A methionine on a strand of the target, a DUF995 domain-containing protein from Paracoccaceae, lay against both the framework and CDR3 of the starting nanobody. Around it, the site combined hydrophobic side chains, exposed backbone and a charged rim.

Target sequence: MRISFLAFLLTAATLAAAEETPVSTETFRAYAEGWTLYFEEDGEPFGAEAFRRDGTVTWKPEGGPCIDGVWGGDETGRICFLYPEAMACWRITRDGDGKIARMEDGSLEIRIVGRDRRPLVCGDEPAI

Starting nanobody: EVQLVESGGGLVQTGGSLRLSCTASGSISSFNVIGWYRQVPGTQYELVAGITNAGAIYYEDSVKGRFTISRDNAKNTLYLQMNSLKPEDTGMYYCAGVGPGDPPNSWGQGTQVTVSS

Backbone model:
């Protein structure tokens, strides 16, 4: 029995990516300033970043120490960070209720999974 | 492609001053973030001071109150004024930034700062 089933193939094609929309620098700044943002990579905790109104940031990788830096964005939605040991640029897209950050060199994709007003706790190493 | 060239390094006594300059071949104002890194050979690079295109400024705690970062967009030049220098400030100083280029990262060749006791 042939499965008549162009609809089969069309259904699979329509499950390709949900439409992502770019997040501008100004929209990201309004979202992030004064907040701590929480990140996951492939559903696993990746880290948290505190954004301050003066353009300074603190990054705490999951299980690691806090790292201070600065960030700036441009009119194209490009979001760049300077840290003691790294420089990187990212692009942010909205994916439904979530946001995806992709490093411009293609090496990393992480998801912004939430935010709150809590300060980062630095020096919080796994002990014991 | 924006090229960065540092100058102003040298040998100075403890308590002395130096002013580093970083000249860009294009528009320095196009960098989203730009700053000064330093390295003692065999160690990691460390951000000493950074400035964003919106004028936000970062200083490493060990240089606050002694170093001043500034930018002159008309001259396409980034500056680091280093006062009250200590032997611990000895290292290779790099101007580095990220902006709209491809690749987005730009690094200078570095300028040596040596602070003698």
């Amino acid at each position: 029995m042939r499965i008549s089933f162009l609809a089969f193939l069309l259904t699979a094609a329509t499950l390709a990516a949900a439409e992502e929309t770019p997040v501008s620098t100004e929209t990201f700044r309004a979202y992030a300033e004064g907040w701590t943002l929480y990140f996951e990579e492939d559903g696993e905790p990746f880290g948290a970043e505190a954004f301050r109104r003066d353009g300074t940031v603190t990054w705490k990788p999951e299980g690691g120490p806090c790292i201070d830096g600065v960030w700036g964005g441009d009119e194209t939605g490009r979001i760049c960070f300077l840290y003691p040991e790294a420089m990187a640029c990212w692009r942010i897209t909205r994916d439904g209720d979530g946001k995806i950050a992709r490093m411009e060199d293609g090496s990393l994709e992480i998801r912004i999974v939430g935010r709150d007003r809590r300060p980062l706790v630095c020096g919080d190493e796994p002990a014991i | 492609e924006v090229q960065l060239v540092e100058s102003g390094g040298g040998l100075v006594q403890t308590g002395g001053s130096l002013r580093l300059s970083c000249t860009a071949s294009g528009s320095i104002s196009s960098f989203n973030v730009i700053g000064w890194y330093r390295q003692v050979p065999g160690t990691q690079y460390e951000l000493v001071a950074g400035i964003t295109n919106a004028g936000a400024i970062y200083y490493e705690d060990s240089v606050k109150g002694r170093f001043t970062i500034s930018r002159d967009n008309a001259k396409n030049t980034l500056y680091l004024q280093m006062n009250s220098l200590k032997p611990e400030d000895t290292g290779m100083y790099y101007c580095a930034g990220v902006g709209p280029g491809d690749p987005p990262n730009s690094w200078g060749q570095g300028t040596q700062v040596t602070v003698s006791s």

Numbering runs sequentially along each chain, without an antibody scheme. All structures and binding changes were computed predictions, not measurements. Each variant was compared with the baseline, the best design up to that point.

## Variant 1: V33→M

In this binder, V33→M reduced predicted binding. The CDR1 valine had rested against target W71, C80 and L82. Methionine kept these and reached F81, but binder T52 lost W71, suggesting that the longer chain disturbed a close fit.

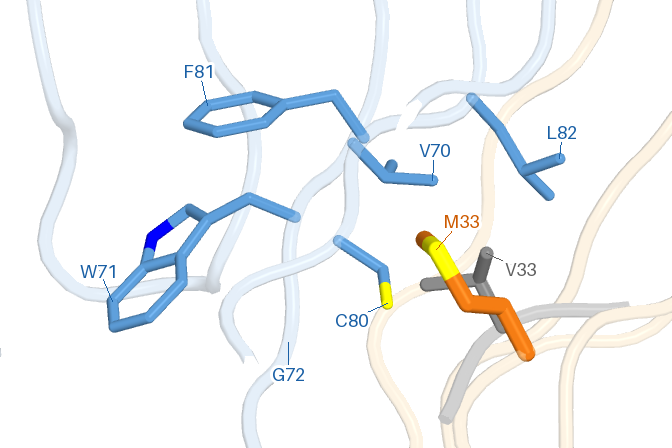
V33→M near target W71, C80, F81 and L82, with the old side chain gray, the new one orange and target residues blue. Dashes in these pictures mark polar contacts in a single prediction; the text goes by what most predictions agree on, which may be fewer bonds.

## Variant 2: V33→Q

When V33→Q was introduced into the baseline, predicted binding declined sharply. No reliable pose emerged, so the new contacts were unknown. A longer, polar side chain plausibly suited valine's hydrophobic surroundings poorly.

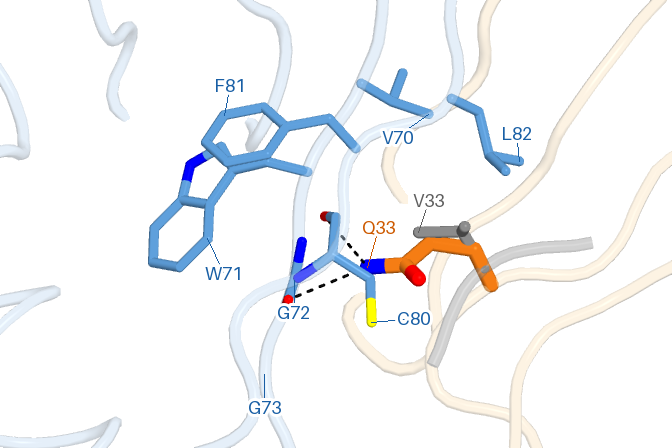
V33→Q near target W71, C80 and L82.

## Variant 3: N53→Q

The N53→Q variant showed essentially unchanged predicted binding. In CDR2, asparagine had hydrogen-bonded to the backbone of target G73, whereas glutamine only grazed G73 and D74. Binder N32 also lost its bond to the target R78 backbone. Neither bond appeared essential.

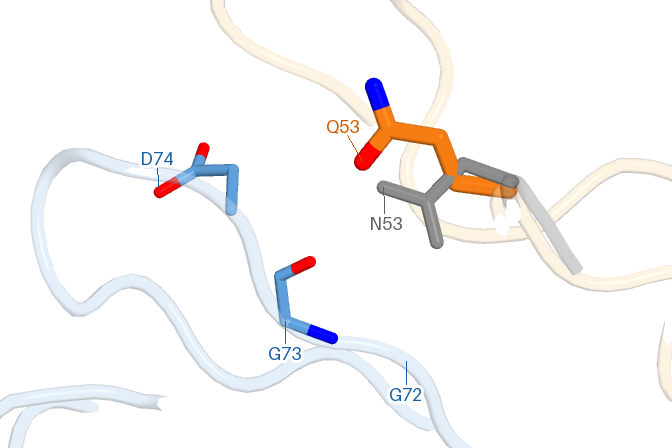
N53→Q near target G72, G73 and D74.

## Variant 4: P100→D

The CDR3 mutation P100→D weakened modelled binding. Proline and aspartate both merely brushed target R78, and no salt bridge formed. The contacts did not explain the decline, though proline may have helped hold the loop's shape.

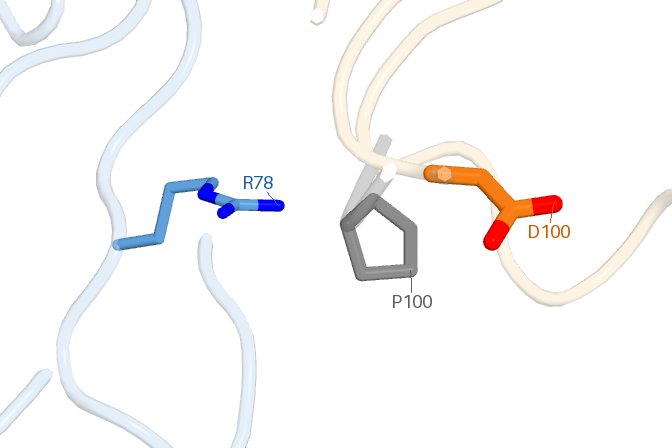
P100→D near target R78.

## Variant 5: P100→R

With P100→R in the baseline, predicted binding fell. Where proline had only skimmed target R78, arginine lay against D74 and formed salt bridges with D74 and E75. Such exposed ion pairs often yield little, and perhaps could not repay the loss of proline's rigidity.

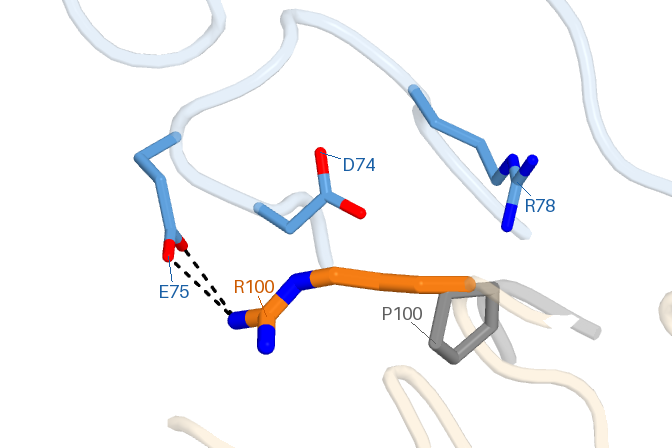
P100→R near target D74, E75 and R78.

## Variant 6: A56→M

The A56→M variant showed greatly reduced predicted binding. The CDR2 alanine had sat against target G55, and with methionine the complex could not be modelled with confidence. A methyl group facing glycine allows a close approach, which a long side chain probably obstructed.

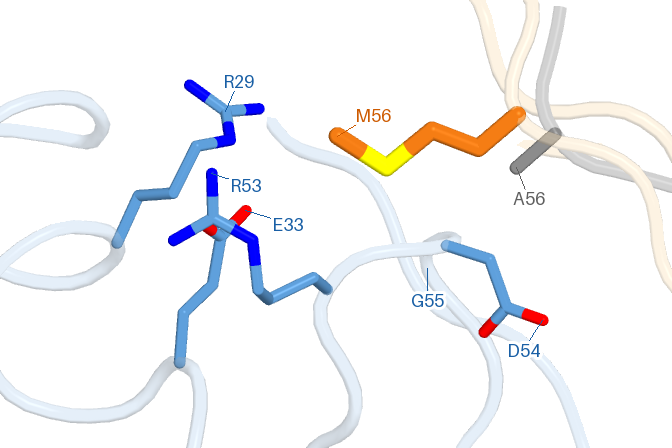
A56→M near target R53, D54 and G55.

## Variant 7: V98→F

In this binder, V98→F strongly boosted predicted binding. The CDR3 valine had touched target C80, M87 and C89. Phenylalanine retained these and extended to L82 and A88, apparently covering a hydrophobic patch that valine had underfilled.

Nearby, binder N32 gained contact with target G72 and G73, binder G101 replaced N32 in hydrogen bonding to target R78, and binder Y37 lost target L82. This variant became the baseline.

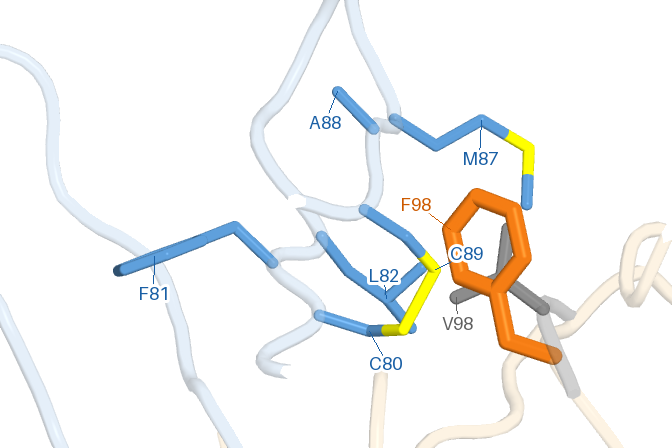
V98→F near target C80, L82, M87, A88 and C89.

## Variant 8: Y58→M

When Y58→M entered the new baseline, predicted binding declined. The CDR2 tyrosine had lain along target D68, G69 and V70, while methionine exchanged V70 for P84. A flexible chain may have covered this strand less well than a flat ring.

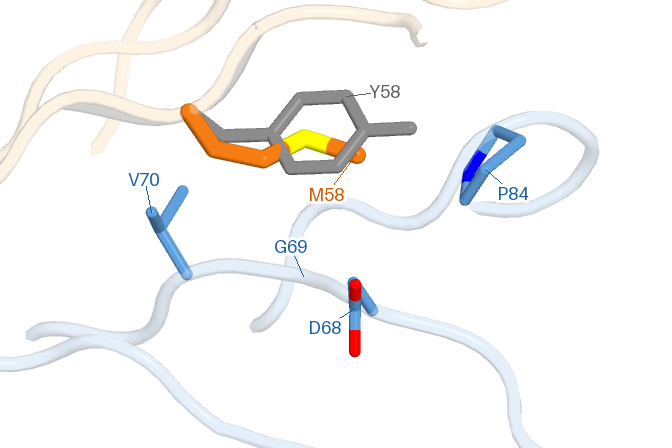
Y58→M near target D68, G69, V70 and P84.

## Variant 9: I34→G

The I34→G variant showed weaker modelled binding. Neither residue at this CDR1 position did more than graze target L82, yet the pose shifted. Binder V33 gained target V70 and G72, and binder Y37 regained L82, but binder N32 lost G72 and C80, and binder A56 lost G55. Isoleucine probably supported the loop from within the nanobody.

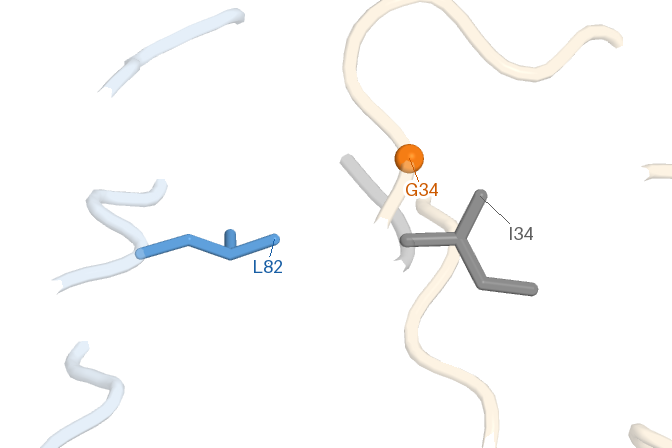
I34→G near target L82.

## Variant 10: A56→E

A56→E greatly reduced predicted binding. Glutamate kept alanine's contact with target G55 and added D54, but brought its negative charge close to target E33. Binder V33 lost target W71, and binder T52 lost V70. Repulsion may have contributed, although the similar result with neutral methionine pointed to limited room.

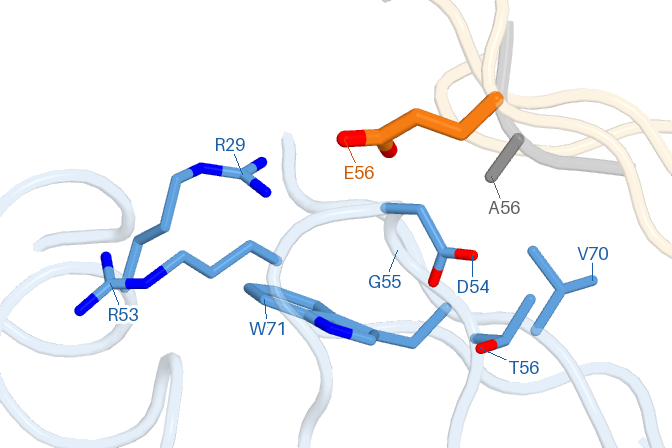
A56→E near target R29, D54 and G55.

## Variant 11: F98→Y

On introducing F98→Y, predicted binding dropped. Tyrosine held target C80, M87 and C89 but gave up L82 and A88. Binder N32 moved from target G72 to D74 and took back the R78 hydrogen bond from binder G101. The added hydroxyl seemed to keep the ring from settling into its nonpolar surroundings.

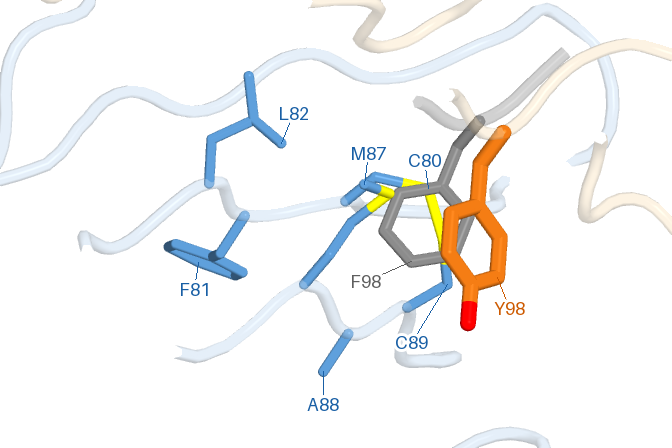
F98→Y near target C80, L82, M87, A88 and C89.

## Variant 12: G101→N

The G101→N variant showed about the same predicted binding. The CDR3 glycine's backbone hydrogen bond to target R78 gave way to a glancing contact, while binder P104 lost R78 and binder F98 lost target L82. These contacts appeared dispensable, and the baseline kept glycine.

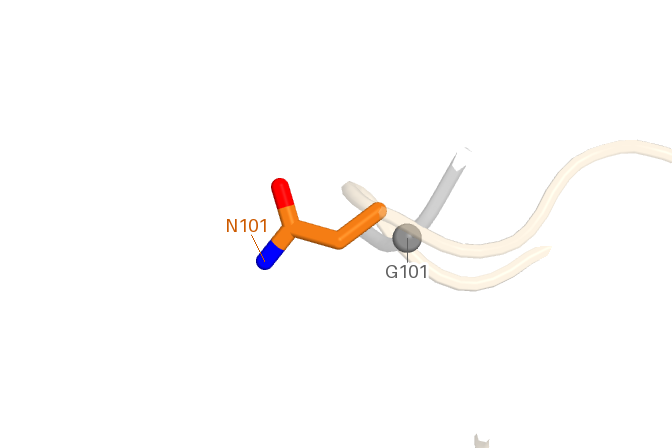
G101→N, with no target residue near enough to be drawn.

## Variant 13: Y58→V

In this binder, Y58→V sharply reduced modelled binding. Valine touched target D68, G69 and V70 just as tyrosine had. Binder G101 lost its bond to target R78, but that loss had been tolerated before. The contacts therefore explained little, although valine offers much less surface than a ring.

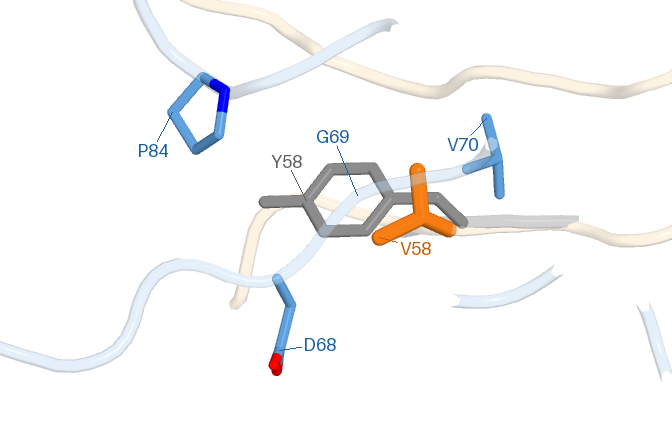
Y58→V near target D68, G69 and V70.

## Variant 14: V33→M

When V33→M was introduced into the baseline carrying F98, predicted binding declined steeply. Methionine added target V70 and F81 to valine's W71, C80 and L82, while binder N32 lost C80. The penalty exceeded that in the starting design, perhaps because phenylalanine now occupied nearby space.

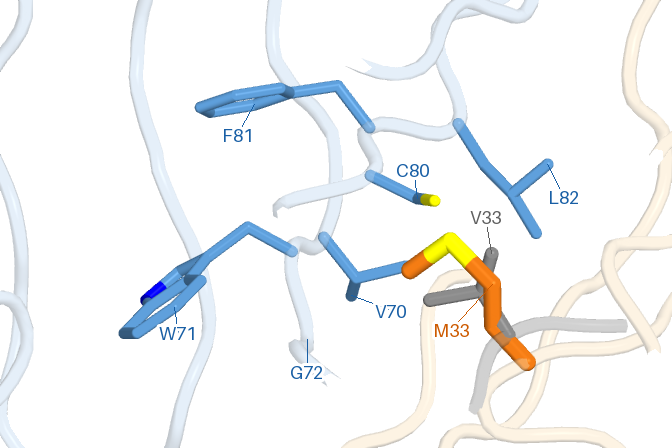
V33→M near target V70, W71, C80, F81 and L82.

## Variant 15: N32→I

The N32→I variant showed improved predicted binding. In CDR1, asparagine had touched target G72, G73 and C80. Isoleucine kept these and added D74 and R78, although binder F98 lost target L82. A branched hydrocarbon plausibly fitted against the glycines and the nonpolar portions of the charged residues, without the cost of burying an amide. The mutation joined F98 in the baseline.

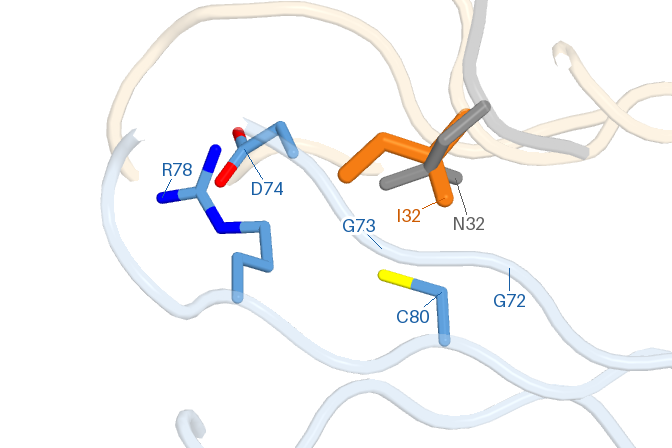
N32→I near target G72, G73, D74, R78 and C80.

## Variant 16: Y58→N

Y58→N lowered predicted binding. In this baseline, tyrosine rested on target D68 and V70, whereas asparagine touched only G69. Together with the methionine and valine results, this suggested that the strand favored a broad aromatic face.

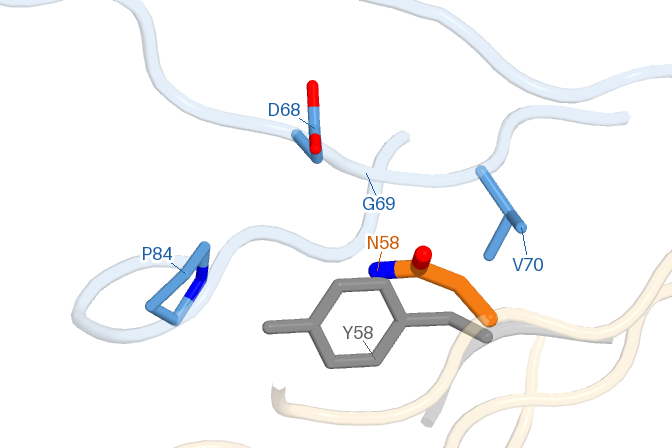
Y58→N near target D68, G69 and V70.

## Variant 17: A54→R

When A54→R was introduced, predicted binding held steady. The CDR2 alanine had made no consistent target contact. Arginine formed a salt bridge with target E33 but also lay against the like-charged R29, so attraction and repulsion may have cancelled. The baseline kept alanine.

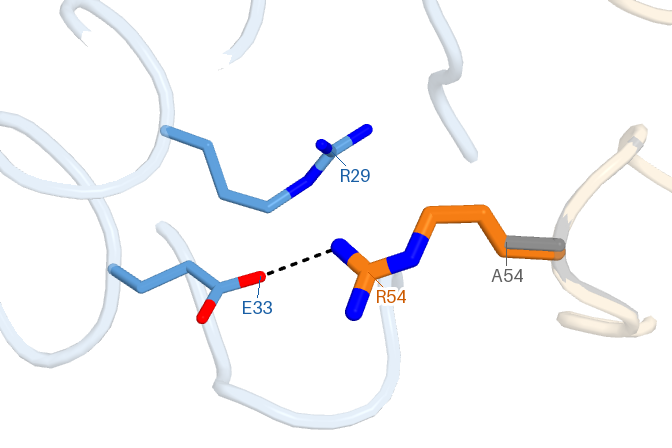
A54→R near target R29 and E33.

## What the target favored

The best design carried V98→F and N32→I. Its interface was modelled with confidence, and its predicted binding was far better than at the start.

Final nanobody: EVQLVESGGGLVQTGGSLRLSCTASGSISSFIVIGWYRQVPGTQYELVAGITNAGAIYYEDSVKGRFTISRDNAKNTLYLQMNSLKPEDTGMYYCAGFGPGDPPNSWGQGTQVTVSS

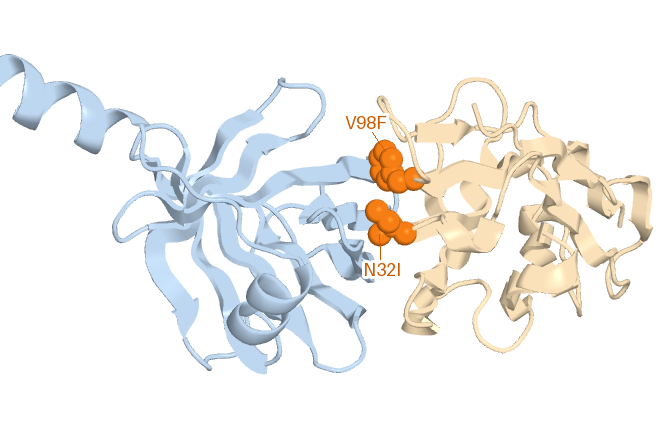
The final complex, with the target pale blue, the binder pale orange and the side chains that differ from the start as orange spheres.

The predictions favored close-fitting nonpolar side chains at the center of the site. Binder position 98 did best with phenylalanine over target C80, M87, A88 and C89, and position 32 with isoleucine beside G72, G73 and C80. Position 33 suited compact valine against target W71, C80 and L82. Position 56 favored small alanine opposite target G55, and position 58 tyrosine across D68 and V70.

The framework also carried the interface, though it was never varied. Binder Y37 hydrogen-bonded to the backbone of target Y83 and A86 and, with binder W107, contacted M87. Binder L47 lay against target L82, Y83 and P84.

The predictions argued against longer side chains at binder positions 33 and 56, a hydroxyl on the ring at 98, and loss of the ring at 58. They also favored keeping I34 and P100, probably as loop supports, while new salt bridges at the rim brought no predicted gain.